A helical minibinder for a Geobacteraceae acyl carrier protein

The starting design, a 74-residue minibinder, lay with its second and third helices against a mostly helical face of the target, an acyl carrier protein from Geobacteraceae.

Target: MNREQISAEFGEILSSLLPGCGPVFGADQHLQRDLGLDSTQFVQLVVACEQRFDLQVSDAEILRLRTVGDCIAYLCRQRGV

Starting design: SEFERLVKEAKEMLKKAKKGEASEAAIYRVLQKLLRMIQADPNSEEAKILRKLFKLLIPELDKKIKEREAAENN

Folding the sequences together gives this model.
């Protein structure tokens, strides 16, 4: 799985939580400020990503996932991409 | 049981959060555990209890996020 595939899968998950948005998102878009995710939706996003990519997001990393790019970069690191 | 342990953990986290003694990451982890268990059996009586705890913790997470954002803007 390459970076483009990871980005596309993340975009599908994010768009499922935000009807009418995506599935292509800009890396600089803030999840909260720009896309309007509330705290419930952010928890849902993290859980969905953990399930889709078979990983667990650490406490330290969860505080760093603020933009679309942050999330994609994190997922790429976990997959060795 | 795993359910009973999580309920206890969530109630203790709620107490800590209301005293200002819980970190953003700690609240987040409990919310993730609650959501995973809810999704495993969403129509169960257990899930109804877990949703109540989830809803009580969300405002505490929001408070921590606002505190962090205020600190970052100073």
């Amino acid at each position: 799985m390459n970076r483009e595939q990871i980005s596309a899968e993340f975009g599908e998950i994010l768009s499922s939580l935000l009807p009418g948005c995506g599935p292509v998102f800009g890396a600089d878009q803030h999840l909260q400020r720009d896309l309007g995710l509330d705290s419930t939706q952010f928890v849902q996003l993290v859980v969905a990503c953990e399930q889709r990519f078979d990983l667990q997001v650490s406490d330290a990393e969860i505080l760093r996932l603020r933009t679309v790019g942050d999330c994609i970069a994190y997922l790429c690191r976990q997959r060795g991409v | 049981s795993e359910f009973e342990r999580l309920v206890k953990e969530a109630k203790e986290m709620l107490k800590k959060a209301k005293k200002g003694e819980a970190s953003e990451a700690a609240i987040y982890r409990v919310l993730q555990k609650l959501l995973r268990m809810i999704q495993a059996d969403p129509n169960s009586e257990e899930a109804k209890i877990l949703r109540k705890l989830f809803k009580l913790l969300i405002p505490e997470l929001d408070k921590k996020i606002k505190e962090r954002e205020a600190a970052e803007n100073n």

Binder Tyr28, Leu31, Gln32, Leu35 and Phe54 covered a hydrophobic patch around target Val43 and Val47. At the margins, binder Arg29, Arg36 and Glu72 formed salt bridges with target Asp59, Glu50 and Arg66, respectively. All structures, and all verdicts on binding, came from computation rather than measurement. Each mutant was compared with the parent sequence, the best design up to that point.

1. Arginine in place of Ala25, valine of Tyr28, isoleucine of Leu61 and tyrosine of Ile65 weakened the modelled interaction. The mutant could not be placed reliably. Tyr28 had covered target Phe42, Val43 and Ile62, a span probably beyond valine, although that substitution was not isolated.

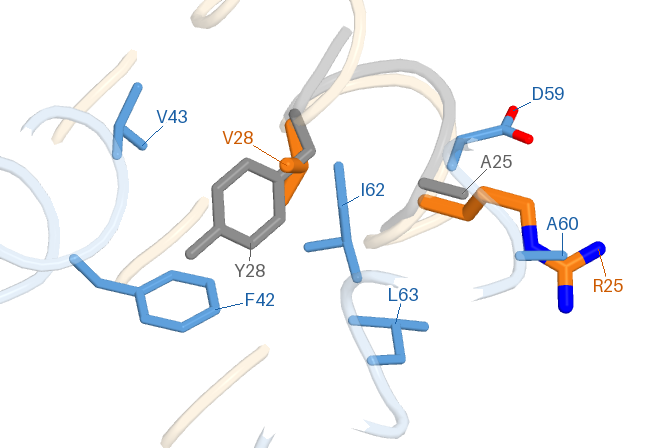
Valine in place of Tyr28 and arginine of Ala25 near target Phe42, Val43 and Asp59, with old side chains gray, new ones orange and target residues blue. The close-ups each come from a single predicted structure, whose polar contacts are dashed; the text counts only contacts that most of the models share.

2. Alanine in place of Leu35 was predicted to be damaging. Leucine had rested against target Val43, Gln44 and Val47, and without it the binding geometry became uncertain. A methyl group presumably left that surface poorly covered.

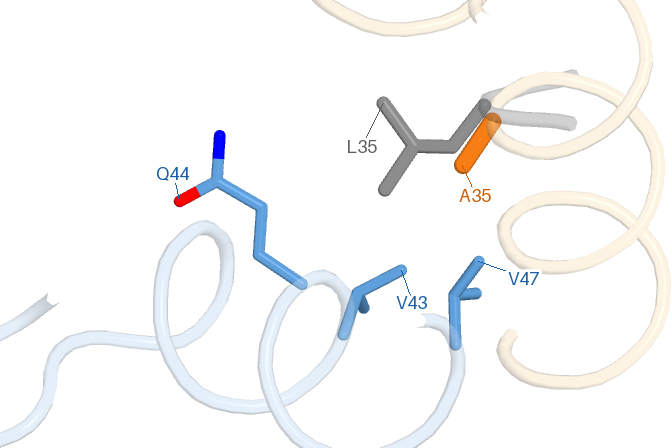
Alanine in place of Leu35, beside target Val43, Gln44 and Val47.

3. Valine in place of Ile49 left the modelled interaction essentially unchanged and was not kept. Neither side chain made lasting contact with the target from this third-helix position.

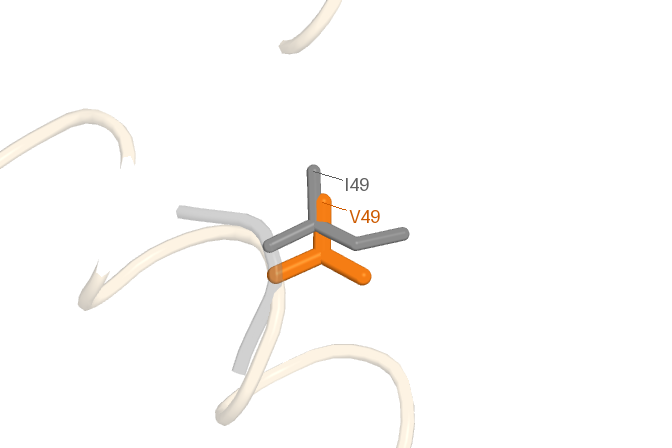
Valine in place of Ile49, with no target residue near enough to show.

4. With arginine in place of Ala25, glutamine of Leu31, isoleucine of Leu61 and valine of Glu72, the mutant was far inferior by the score. No dependable complex emerged. Possible costs included a polar amide where Leu31 had met target Val43, and removal of the charge paired with target Arg66.

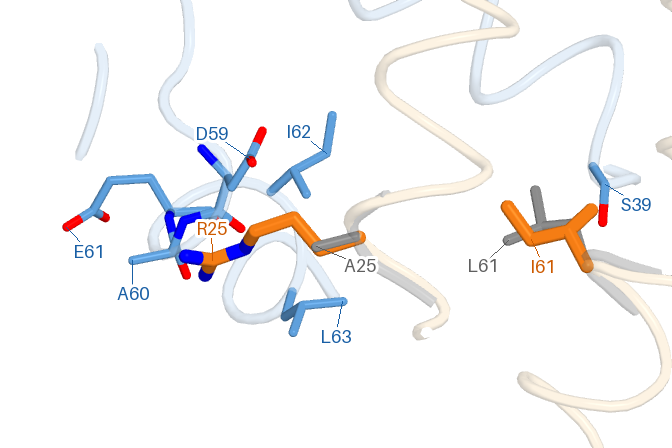
Arginine in place of Ala25 and isoleucine of Leu61, overlaid on the parent's pose near target Asp59 and Ser39.

5. Valine in place of Leu31, glutamine of Ile58, leucine of Asp62 and tyrosine of Glu69 made the modelled interaction much weaker. The new contacts were unresolved. Ile58 had leaned on target Ser39 while Asp62 hydrogen-bonded to it, something a leucine side chain cannot do.

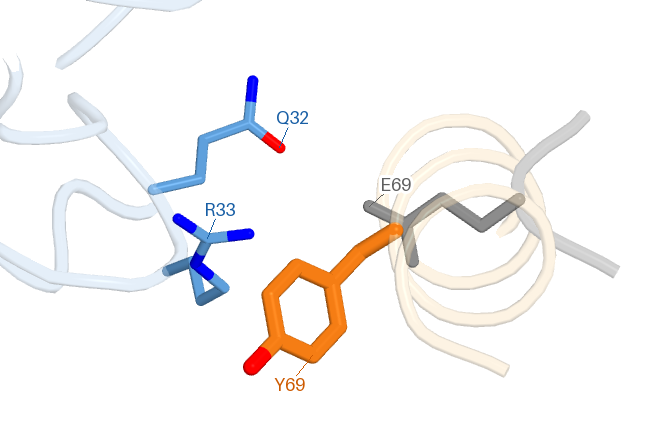
Tyrosine in place of Glu69, near target Gln32 and Arg33.

6. Leucine in place of Phe54, valine of Ile58, phenylalanine of Leu61 and asparagine of Asp62 were together predicted to be very damaging. These third-helix positions had faced target Ser39, Thr40 and Val43. Smaller side chains at 54 and 58 may have loosened the fit, but the model was too uncertain to show it.

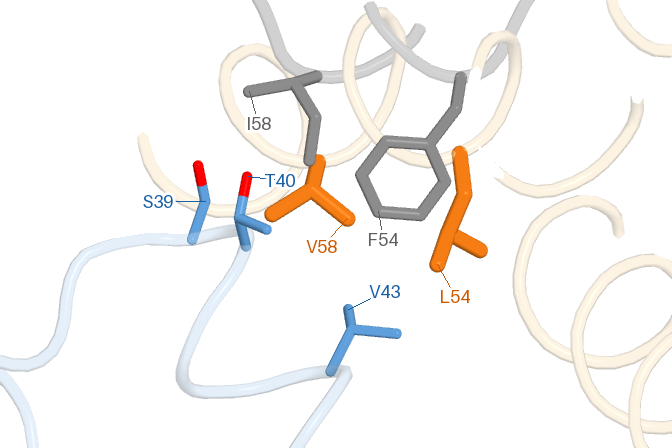
Valine in place of Ile58 and leucine of Phe54, by target Ser39, Thr40 and Val43.

7. Lysine in place of Glu69 was predicted to be tolerated, without benefit, and the parent sequence stayed. Glutamate had grazed target Gln32 and Arg33, and lysine only brushed the former, suggesting a position too peripheral for charge reversal to matter.

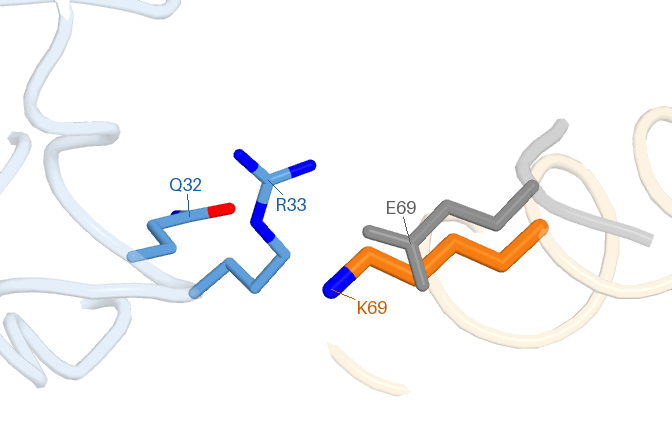
Lysine in place of Glu69, near target Gln32 and Arg33.

8. A mutant with serine in place of Leu31, valine of Gln39, glutamate of Arg68 and isoleucine of Glu69 was greatly inferior by the score. Its placement was doubtful. Any relief of repulsion between binder Arg68 and target Arg66 was apparently outweighed, perhaps by losing leucine against target Val43.

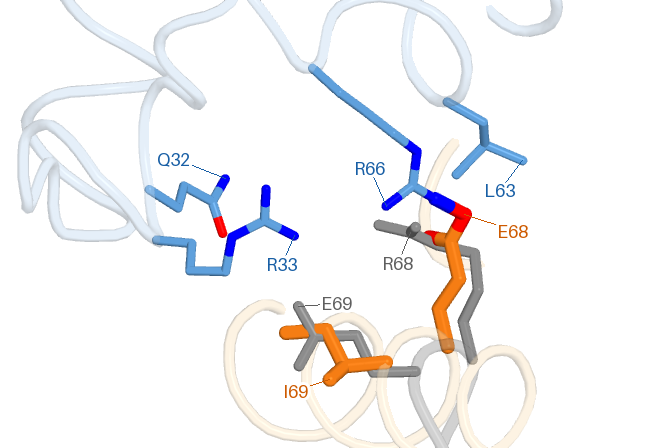
Glutamate in place of Arg68 and isoleucine of Glu69, near target Gln32, Arg33 and Arg66.

9. With leucine in place of Tyr28, valine of Gln32, leucine of Asp62 and tryptophan of Arg68, the modelled interaction became far weaker. No trustworthy arrangement was found. Both the ring over the hydrophobic patch and the hydrogen-bond partner of target Ser39 were gone, and either loss could have contributed.

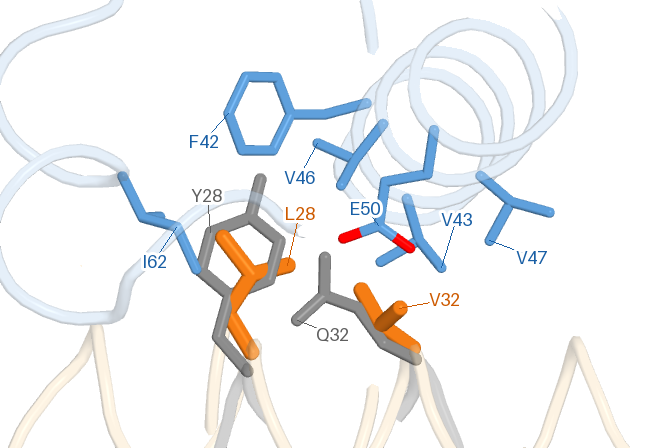
Leucine in place of Tyr28 and valine of Gln32, by target Phe42, Val43, Val47 and Ile62.

10. Glutamine in place of Tyr28, asparagine of Phe54, tyrosine of Ile58 and phenylalanine of Arg68 were predicted to be severely damaging. Contacts could not be assigned. Two rings that had flanked target Val43 became amides, probably poor partners for a nonpolar surface.

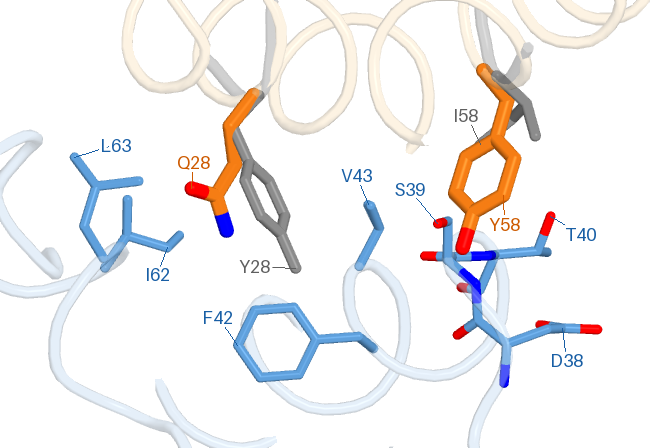
Glutamine in place of Tyr28 and tyrosine of Ile58, overlaid on the parent's pose near target Ser39, Phe42 and Val43.

11. Alanine in place of Arg36 was inferior by the score. The salt bridge to target Glu50 disappeared and alanine made no consistent contact, so the ion pair appeared to support this version of the interface.

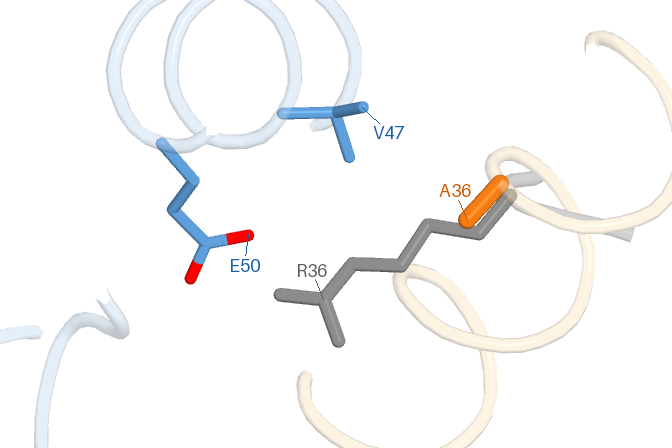
Alanine in place of Arg36, near target Val47 and Glu50.

12. Phenylalanine in place of Gln32 made the modelled interaction much stronger. Glutamine had lain against target Val47 alone, whereas the ring also reached target Val43, Val46 and Ile62. Binder Tyr28 gained contact with target Leu63 as well. Fuller burial of the aliphatic patch was the likely cause, and this mutant became the parent sequence.

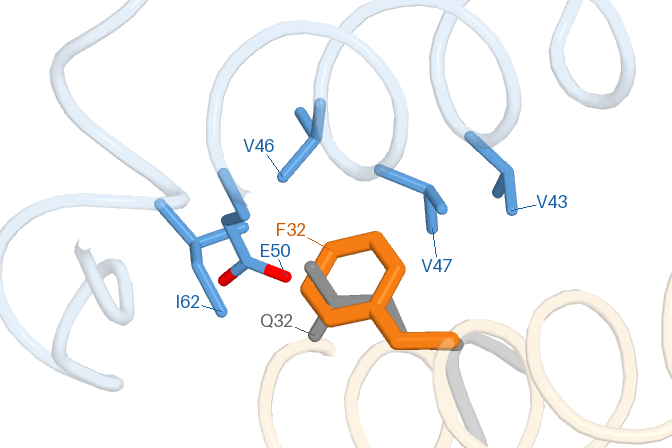
Phenylalanine in place of Gln32, among target Val43, Val46, Val47 and Ile62.

13. Alanine in place of Arg36, now alongside Phe32, was about equal by the score and was not adopted. The bridge to target Glu50 was again lost, and alanine merely skimmed target Val47 and Gln51. The better-packed centre may have made the ion pair dispensable.

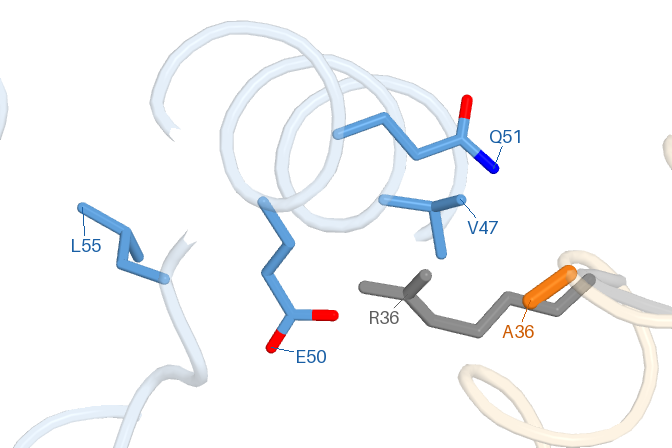
Alanine in place of Arg36, near target Val47, Glu50 and Gln51.

14. Methionine in place of Arg29, phenylalanine of Leu35, glutamine of Arg36 and methionine of Arg68 greatly weakened the modelled interaction. Met29 lay against target Ser58 and Asp59 without the former salt bridge, and binder Ala25 lost its contact with that aspartate. Phe35 retained leucine's partners, Gln36 hydrogen-bonded to target Glu50, and Met68 found no regular partner. An unsatisfied carboxylate or crowding at binder position 35 might have been responsible.

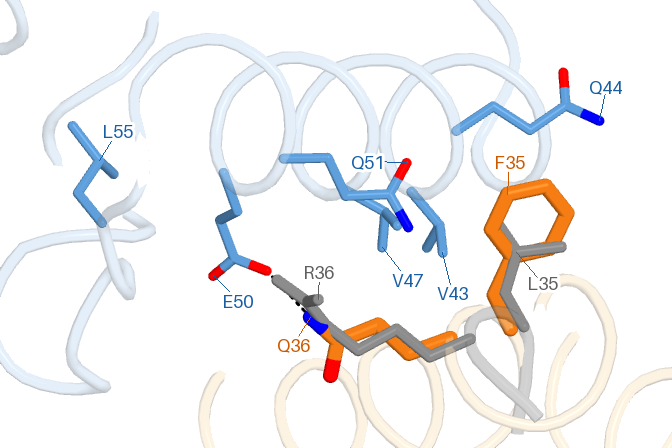
Phenylalanine in place of Leu35 and glutamine of Arg36, by target Val43, Gln44, Val47 and Glu50.

15. Methionine in place of Phe32, valine of Leu35, histidine of Phe54 and glutamine of Asp62 gave a mutant far inferior by the score. Met32 no longer reached target Val43, nor Val35 target Gln44. His54 scarcely met target Thr40 and Val43, and Gln62 lacked the hydrogen bond to target Ser39. New contacts of binder Ala25 and Arg68 with target Leu63 and Arg66, respectively, apparently could not offset this thinning.

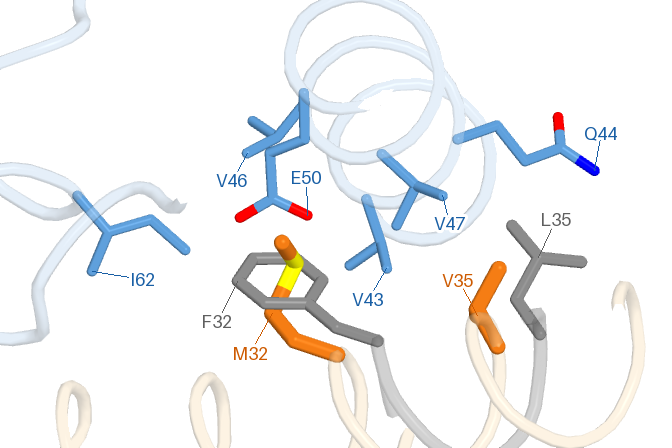
Methionine in place of Phe32 and valine of Leu35, by target Val43, Gln44, Val46 and Val47.

16. Glutamine in place of Arg29, alanine of Arg36, arginine of Glu46 and isoleucine of Glu69 were predicted to be advantageous, and all were kept. Gln29 traded the salt bridge with target Asp59 for a hydrogen bond, made another to the backbone of target Val57, and rested on target Ile62. Ala36 hardly touched the target, and Arg46 and Ile69 made no lasting contact. The bridges to target Glu50 and Arg66 were lost, as was binder Tyr28's contact with target Leu63, but binder Arg68 no longer sat near the like-charged Arg66. Gln29 plausibly contributed, though it was never tested alone.

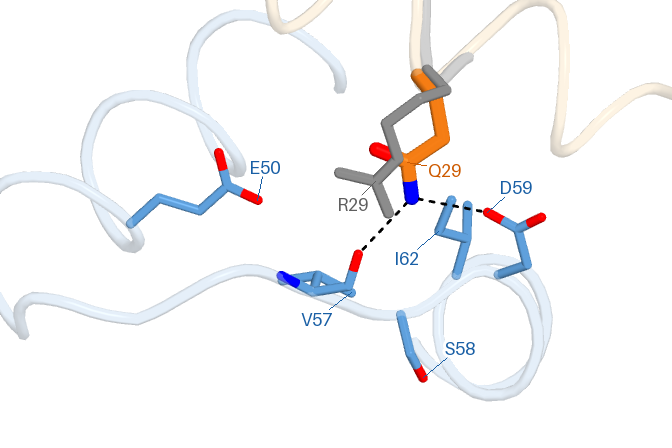
Glutamine in place of Arg29, near target Val57, Asp59 and Ile62.

This last mutant was the best overall, far superior to the start by the score and confidently modelled. It carried Gln29, Phe32, Ala36, Arg46 and Ile69.

Final design: SEFERLVKEAKEMLKKAKKGEASEAAIYQVLFKLLAMIQADPNSERAKILRKLFKLLIPELDKKIKERIAAENN

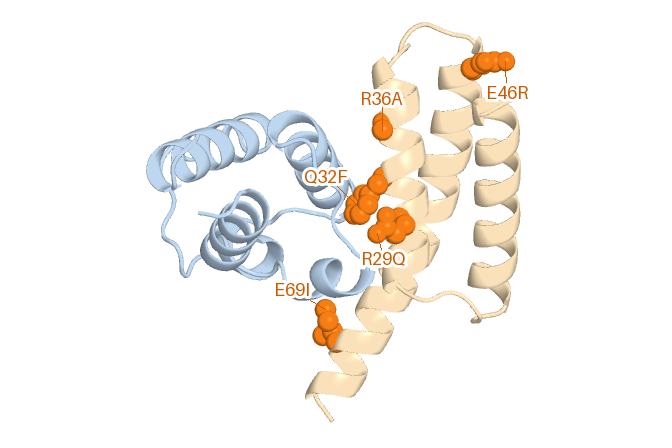
The final complex, with the target pale blue, the binder pale orange and side chains differing from the start as orange spheres.

The predictions favored, above all, hydrophobic cover for target Val43, Val46, Val47 and Ile62. Single substitutions supported phenylalanine at binder position 32 and leucine at 35. Evidence for keeping binder Tyr28, Leu31, Phe54 and Ile58 came only from combined substitutions. So did that for hydrogen-bonding groups at the rim: binder Gln29 facing target Val57 and Asp59, and binder Asp62 facing target Ser39. Salt bridges to target Glu50 and Arg66 appeared expendable once the centre was filled. The predictions argued against shrinking the central nonpolar side chains or making them polar.